A protein surface that sets exposed aromatic rings beside acidic side chains poses an awkward problem. A binder has to cover the greasy parts while leaving each nearby charge with either water or a polar partner. This site on an FHA domain-containing protein from Prevotellaceae is such a surface, built from loops and strands, and the binder facing it is a 68-residue minibinder.

Target sequence: MKRVRCPKCDYYLTFDETKYTDGQSLVFQCPACNKQFGIKLGVSKLKDKQQDDTPDEQAATNYGELVVIENVFHYKQVIPLQLGINVIGRYQKGNDINCPIETTDPSVDMTHCRIQVSKDKRGGLKYELSDGPSFTGTFVHNEILGDRERRIIYDGTLFTIGATSLILRTPHAEEE

Starting design: QIERYRMNLSEKELDKRARKIFKSMKKKYGGADKFTLDDIDATVEAFYGSFDVADDINEKFKRLKRQQ

The predicted pose of the binder on its target:
Amino acid sequence: MKRVRCPKCDYYLTFDETKYTDGQSLVFQCPACNKQFGIKLGVSKLKDKQQDDTPDEQAATNYGELVVIENVFHYKQVIPLQLGINVIGRYQKGNDINCPIETTDPSVDMTHCRIQVSKDKRGGLKYELSDGPSFTGTFVHNEILGDRERRIIYDGTLFTIGATSLILRTPHAEEE
Amino acid sequence: QIERYRMNLSEKELDKRARKIFKSMKKKYGGADKFTLDDIDATVEAFYGSFDVADDINEKFKRLKRQQ
Repeated sequence: MKRVRCPKCDYYLTFDETKYTDGQSLVFQCPACNKQFGIKLGVSKLKDKQQDDTPDEQAATNYGELVVIENVFHYKQVIPLQLGINVIGRYQKGNDINCPIETTDPSVDMTHCRIQVSKDKRGGLKYELSDGPSFTGTFVHNEILGDRERRIIYDGTLFTIGATSLILRTPHAEEE
Repeated sequence: QIERYRMNLSEKELDKRARKIFKSMKKKYGGADKFTLDDIDATVEAFYGSFDVADDINEKFKRLKRQQ
């Protein structure tokens, strides 16, 4: 049994994850706020245990995450980043990228943009956003990224691909 | 009947998106003289066909091709 938190009101639901297969998206309707929301099973390497959220373990392997903002094509998603190159794009069966977005937004390319995560001299993390290349472009603050541009982004930076917006969350923002 | 989704883009934002797709088409085909109006229609349909701005983007795109 697994617990899921409603992304709108923080109400907790319980479901039996063993009845479903890896990569399957489940849609719930929150009984408290009636918002429909989805989760993705198994693709994120989620463990079937509920006790492994130790802060030190998360900090040691946590290179930040992308918050995919809900729209008419998908519910909110949180996608973990890896050290090195993170390819972000629309999930499709056979599309082997490390930051897949489960969306029906047709304006998002399968390999739309990239975030390179690297360590700086002080042990912190640097995040560089670049276009994939994509057909529809990658936008930061309504400015399109250039073909060869590597834009340094920070915690809370909003960027847009097609009709889909994302926010970078860094692990160090919690410790300031 | 399936209605198109609203994107809420300004004229300036629509122009930027049309210019980006035009640049991408030039790279894919090797120049503006290497793709047709039918190629434009197919491309806009593939990426923006579900959105209310598709016709506006298509017209801005075709205007860019005519200016080449």

Every structure and binding change here is computed, with nothing measured in the lab.

In the starting model, the binder's first two helices surround target Phe135 and Thr136, while binder Phe51 reaches from a loop to target Phe73, Pro106 and Ala163. Each mutant is made from, and compared with, the working design, meaning the best so far.

One would expect the Lys20Ser/Phe47Thr mutant to bind far more weakly than the starting design. In helix 1, binder Lys20 forms salt bridges with target Asp131 and Asp147, and in helix 2, Phe47 rests against target Ser107, Phe135 and Thr136. The short replacements offer neither the charge nor the ring, and the mutant cannot be placed reliably on the target. Either loss could be responsible.

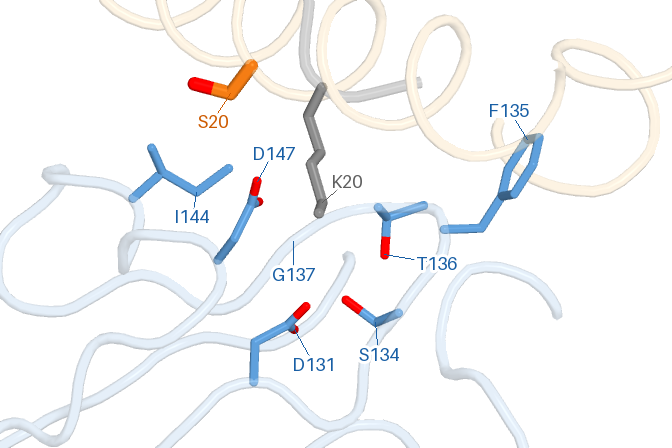
Lys20Ser near target Asp131, Asp147, Ile144 and Ser134 to Gly137, with the old side chain gray, the new one orange and target residues blue. In every panel, a dashed line is a polar contact in that particular model; a bond that most other predictions lack is treated as absent in the text.

If Glu13Arg/Tyr48Arg is made, the binder is predicted to bind far worse. Binder Glu13, in helix 1, only grazes target Asn142, while Tyr48, in helix 2, leans on target Thr136. With both arginines, no trustworthy binding arrangement emerges. Trading a flat ring for a flexible, charged chain may spoil the packing, though the two edits cannot be separated.

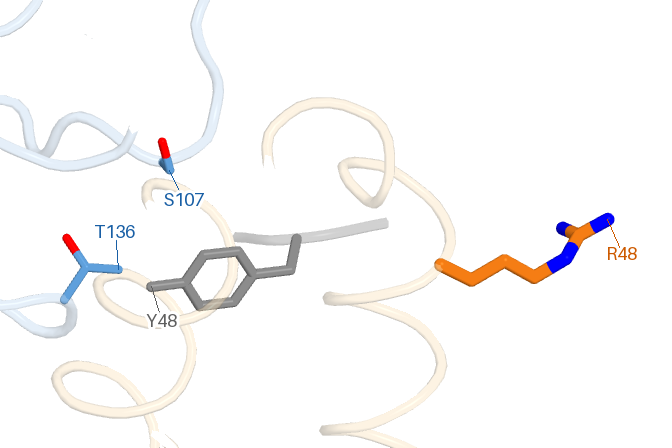
Tyr48Arg laid onto the earlier design's pose, beside target Ser107 and Thr136.

By the model's reckoning, Phe51Gln is a far weaker binder than the working design. The original ring nestles among target Phe73, Pro106 and Ala163, and with glutamine the binder's placement becomes uncertain. This lone edit suggests that the patch needs a hydrophobic partner, a role an amide fills poorly.

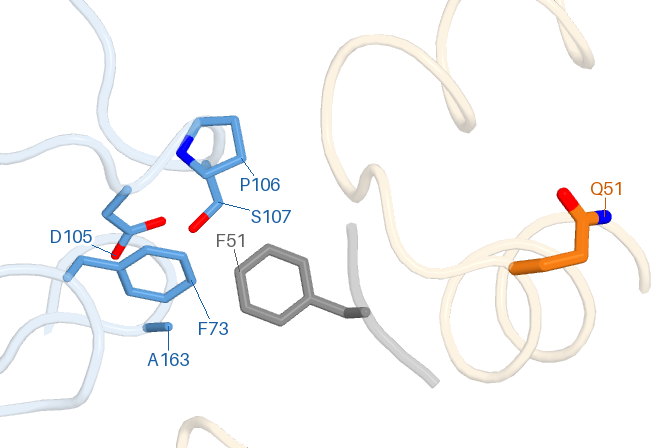
Phe51Gln overlaid on the earlier pose, with target Phe73, Pro106 and Ala163.

Evaluating Ala46Lys gives a binder predicted to bind more strongly than the working design. Alanine and lysine at this helix 2 position both merely brush target Pro106, so the contacts do not explain the gain. Lys46 is carried forward.

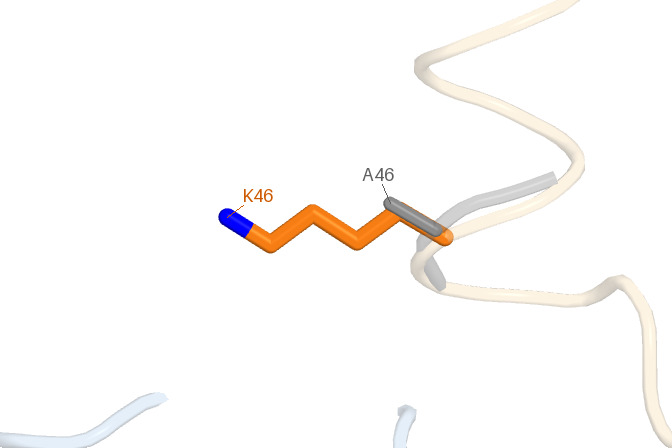
Ala46Lys, with no target residue close enough to be drawn.

The Lys16Ala/Phe47Tyr mutant would be expected to bind more tightly than the working design. Binder position 16, in helix 1, gives up a hydrogen bond to the backbone of target Asn142 and instead sits against the hydrophobic Phe139 and Ile144. Binder Tyr47 keeps the ring's contacts with target Phe135 and Thr136 and adds a hydrogen bond to Asp109, whose carboxylate is a natural partner for a hydroxyl. Elsewhere, binder Glu13 settles against target Asn142, and binder Ile21 gains a main-chain hydrogen bond with target Phe135. Either edit could account for the improvement, and both join the working design.

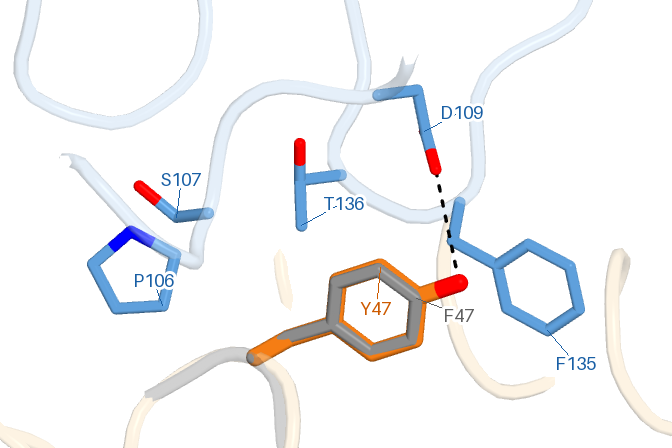
Phe47Tyr near target Asp109, Phe135 and Thr136, with the old binder laid onto the new pose.

With Met7Gln, the binder is predicted to hold the target far less well. Binder Met7, in the N-terminal loop, lies against target Ala163, whereas glutamine only skims Gly162 and Ala163. The side chains are similar in length, so the likely cost is the loss of methionine's nonpolar character.

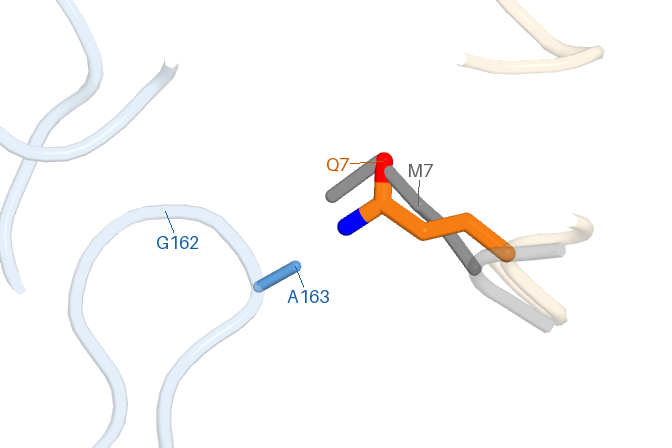
Met7Gln beside target Gly162 and Ala163.

The model rates Arg17Leu/Phe51Tyr a far weaker binder than the working design. In helix 1, binder Arg17 lies along target Phe139 and hydrogen-bonds to the backbone of Gly162. Leucine touches Phe139 and Thr136 but cannot make that bond. Binder Tyr51 retains target Phe73 and Ala163 and gains a hydrogen bond to Asp105, but leaves Pro106 and Ser107. Binder Ala16 also loses target Phe139, and binder Ile21 swaps its main-chain bond for simple packing. Whichever edit is at fault, a new hydrogen bond does not guarantee a net gain.

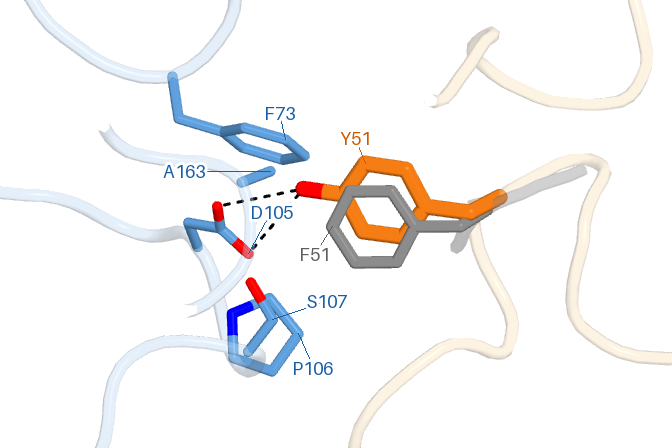
Phe51Tyr among target Phe73, Asp105, Pro106, Ser107 and Ala163.

One would expect Arg17Asn/Glu45Gln to bind far more weakly than the working design. Binder position 45, in helix 2, has no lasting target contact in either form. The short Asn17 loses the bond to target Gly162 and hardly reaches Phe139, while binder Met7, Ala16 and Lys20 all lose some packing. Both mutants lacking Arg17 fare badly, which points to its reach and hydrogen bonding, although each carries a second edit.

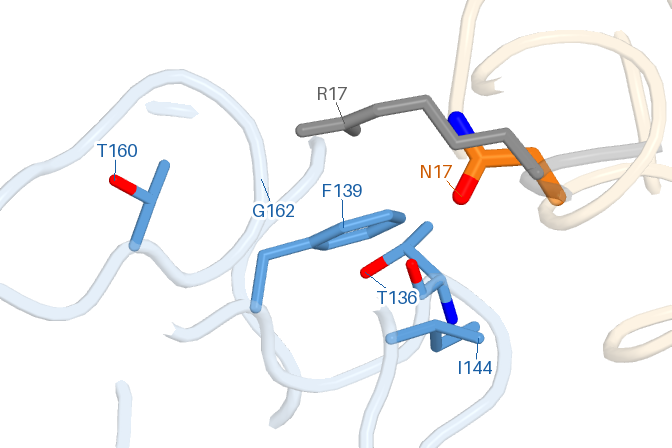
Arg17Asn with target Thr136, Phe139, Ile144, Thr160 and Gly162.

If Ile2Val/Tyr48Asn is made, predicted binding gets worse. Neither residue at binder position 2 engages the target consistently, and Asn48 drops tyrosine's contact with target Thr136. The binder shifts: its Tyr5 leaves target Phe73 and its Ala16 leaves Ile144, while its Glu13 hydrogen-bonds to Asn142 and its Ile21 trades the main-chain bond for packing. Losing the ring at 48 is the likelier cause, consistent with the mutant containing Tyr48Arg, but neither isolates it.

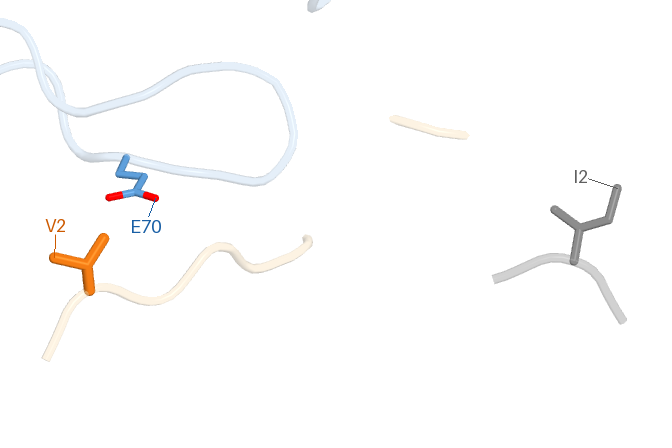
Ile2Val and target Glu70, with the old binder laid onto the new pose.

By the model's reckoning, Lys46Leu is about as good a binder as the working design. Leucine also only grazes target Pro106, and binder Ile21 loses its main-chain bond without apparent cost. The earlier gain over alanine therefore probably does not depend on positive charge. Lys46 stays.

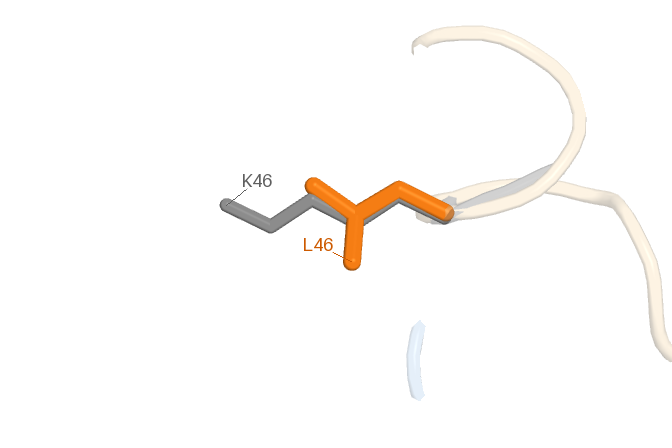
Lys46Leu, with no target residue near enough to show.

On evaluation, Glu3Arg/Phe61Val is predicted to bind more strongly than the working design. Binder Glu3 has no steady partner on the target, but Arg3 pairs its backbone with that of target Val27 and both touches and hydrogen-bonds to Gln29. Its neighbours follow: binder Gln1 pairs with the backbone of target Gln29, and binder Ile2 meets target Phe15 and Tyr20. The N-terminus thus lies along a target strand, although binder Met25 loses touch with target Phe135. Binder position 61, in helix 3, stays off the interface. Arg3 looks the more likely contributor, but an indirect effect of Val61 is possible. Both are carried forward.

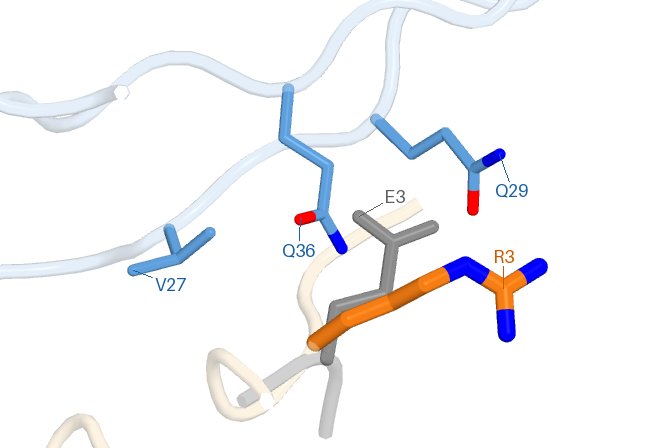
Glu3Arg near target Val27, Gln29 and Gln36, with the old binder laid onto the new pose.

Lys23Arg/Ser50Pro would be expected to bind about as tightly as the working design. In helix 1, arginine preserves lysine's salt bridge to target Asp147. At binder loop position 50, proline replaces a hydrogen bond to the backbone of target Ser25 with packing against Ser25, Phe73 and Pro106, perhaps an even trade. Neither edit is kept.

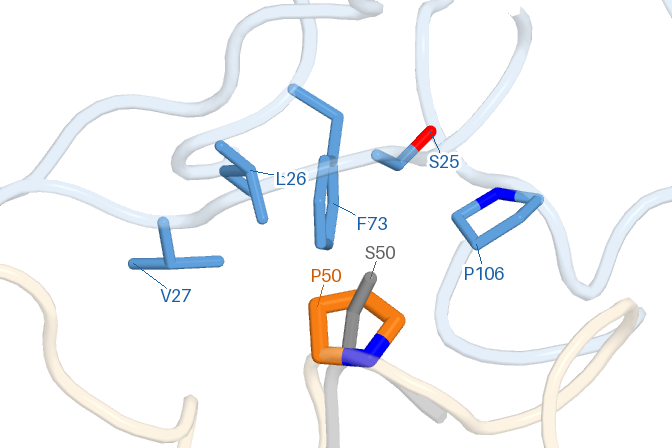
Ser50Pro beside target Ser25 to Val27, Phe73 and Pro106.

If Gln1Ser is made, the binder is predicted to bind about equally well. Both residues hydrogen-bond to target Gln29 backbone to backbone, which presumably makes the side chain unimportant. The working design keeps Gln1.

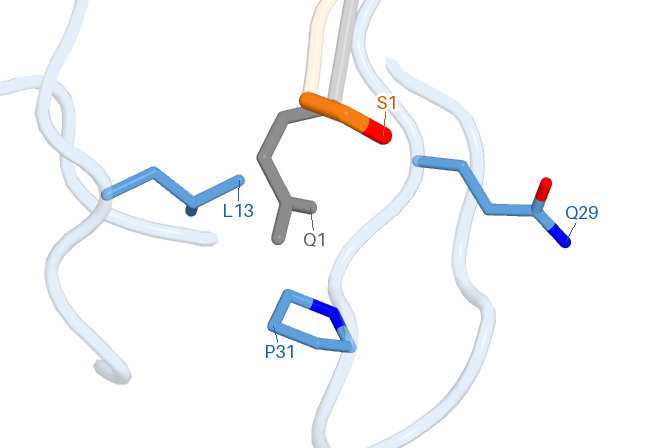
Gln1Ser with target Leu13, Gln29 and Pro31.

The model puts Ile21Phe roughly level with the working design. The new ring in helix 1 still contacts target Phe135, though the main-chain bond disappears and binder Lys20 loses target Thr136. Extra aromatic surface seems to bring no net benefit, and Ile21 remains.

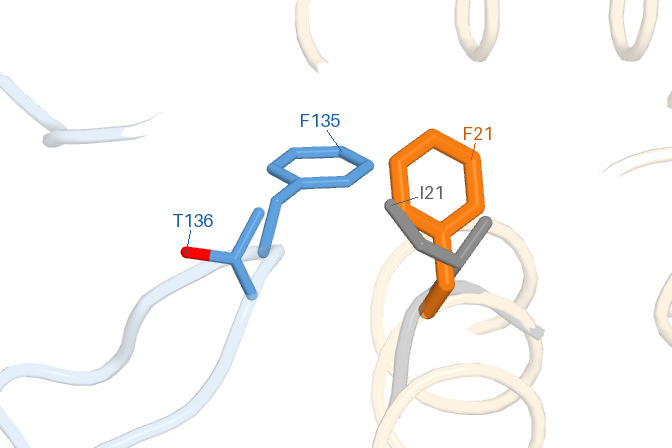
Ile21Phe next to target Phe135 and Thr136.

Evaluating Ile21Leu/Ser50Leu gives predicted binding about as strong as the working design's. Binder Leu21 stays against target Phe135 without the main-chain bond. Binder Leu50 exchanges serine's hydrogen bond for contact with target Ser25 and Pro106, and binder Ile2 slips off target Phe15. Both edited positions appear tolerant, and neither edit is adopted.

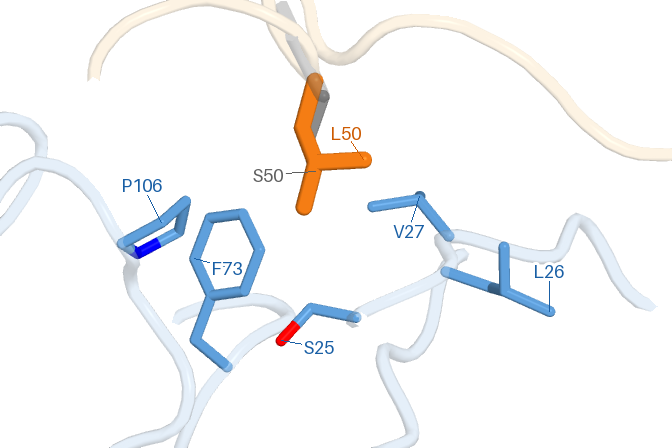
Ser50Leu near target Ser25 to Val27, Phe73 and Pro106.

One would expect Ala16Ile/Lys23Gln to bind about as tightly as the working design. Binder Ile16 covers target Phe139 and Ile144, as alanine does. Binder Gln23 lets go of target Asp147, but binder Lys27 takes up the salt bridge, which may cushion the loss. Binder Ile2 and Glu13 also shed some packing. These edits are left behind.

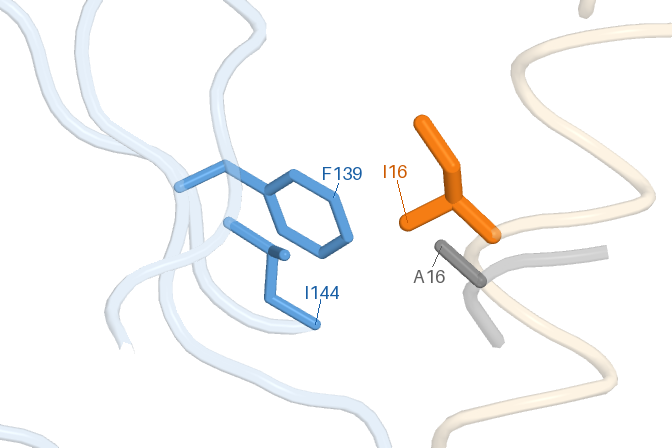
Ala16Ile beside target Phe139 and Ile144.

The best design overall is Glu3Arg/Lys16Ala/Ala46Lys/Phe47Tyr/Phe61Val. It has a confidently modelled interface and is predicted to bind far better than the start.

Final sequence: QIRRYRMNLSEKELDARARKIFKSMKKKYGGADKFTLDDIDATVEKYYGSFDVADDINEKVKRLKRQQ

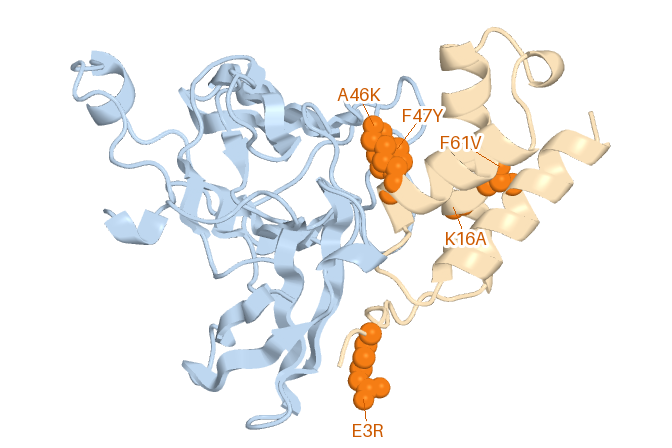
The whole final complex, with the target pale blue, the binder pale orange and side chains that differ from the start as orange spheres.

The predictions most clearly favor nonpolar side chains around target Phe73, Pro106 and Ala163: keep binder Phe51 and Met7, and avoid glutamine at either. Paired edits give less direct support for binder Lys20 between target Asp131 and Asp147, binder Arg17 reaching the target's Gly162 backbone, and rings at binder positions 47 and 48 against target Thr136, with Tyr47 offering a hydroxyl to target Asp109. Short polar replacements at these positions are best avoided.

The models also favor a nonpolar residue at binder position 16, facing target Phe139 and Ile144, and an Arg3-bearing N-terminus that pairs with the target strand at Val27 and Gln29. Lysine or leucine appears preferable to alanine at binder position 46, for reasons the contacts leave open. There is more freedom at binder positions 1, 23 and 50, and position 21 accepts isoleucine, leucine or phenylalanine as cover for target Phe135.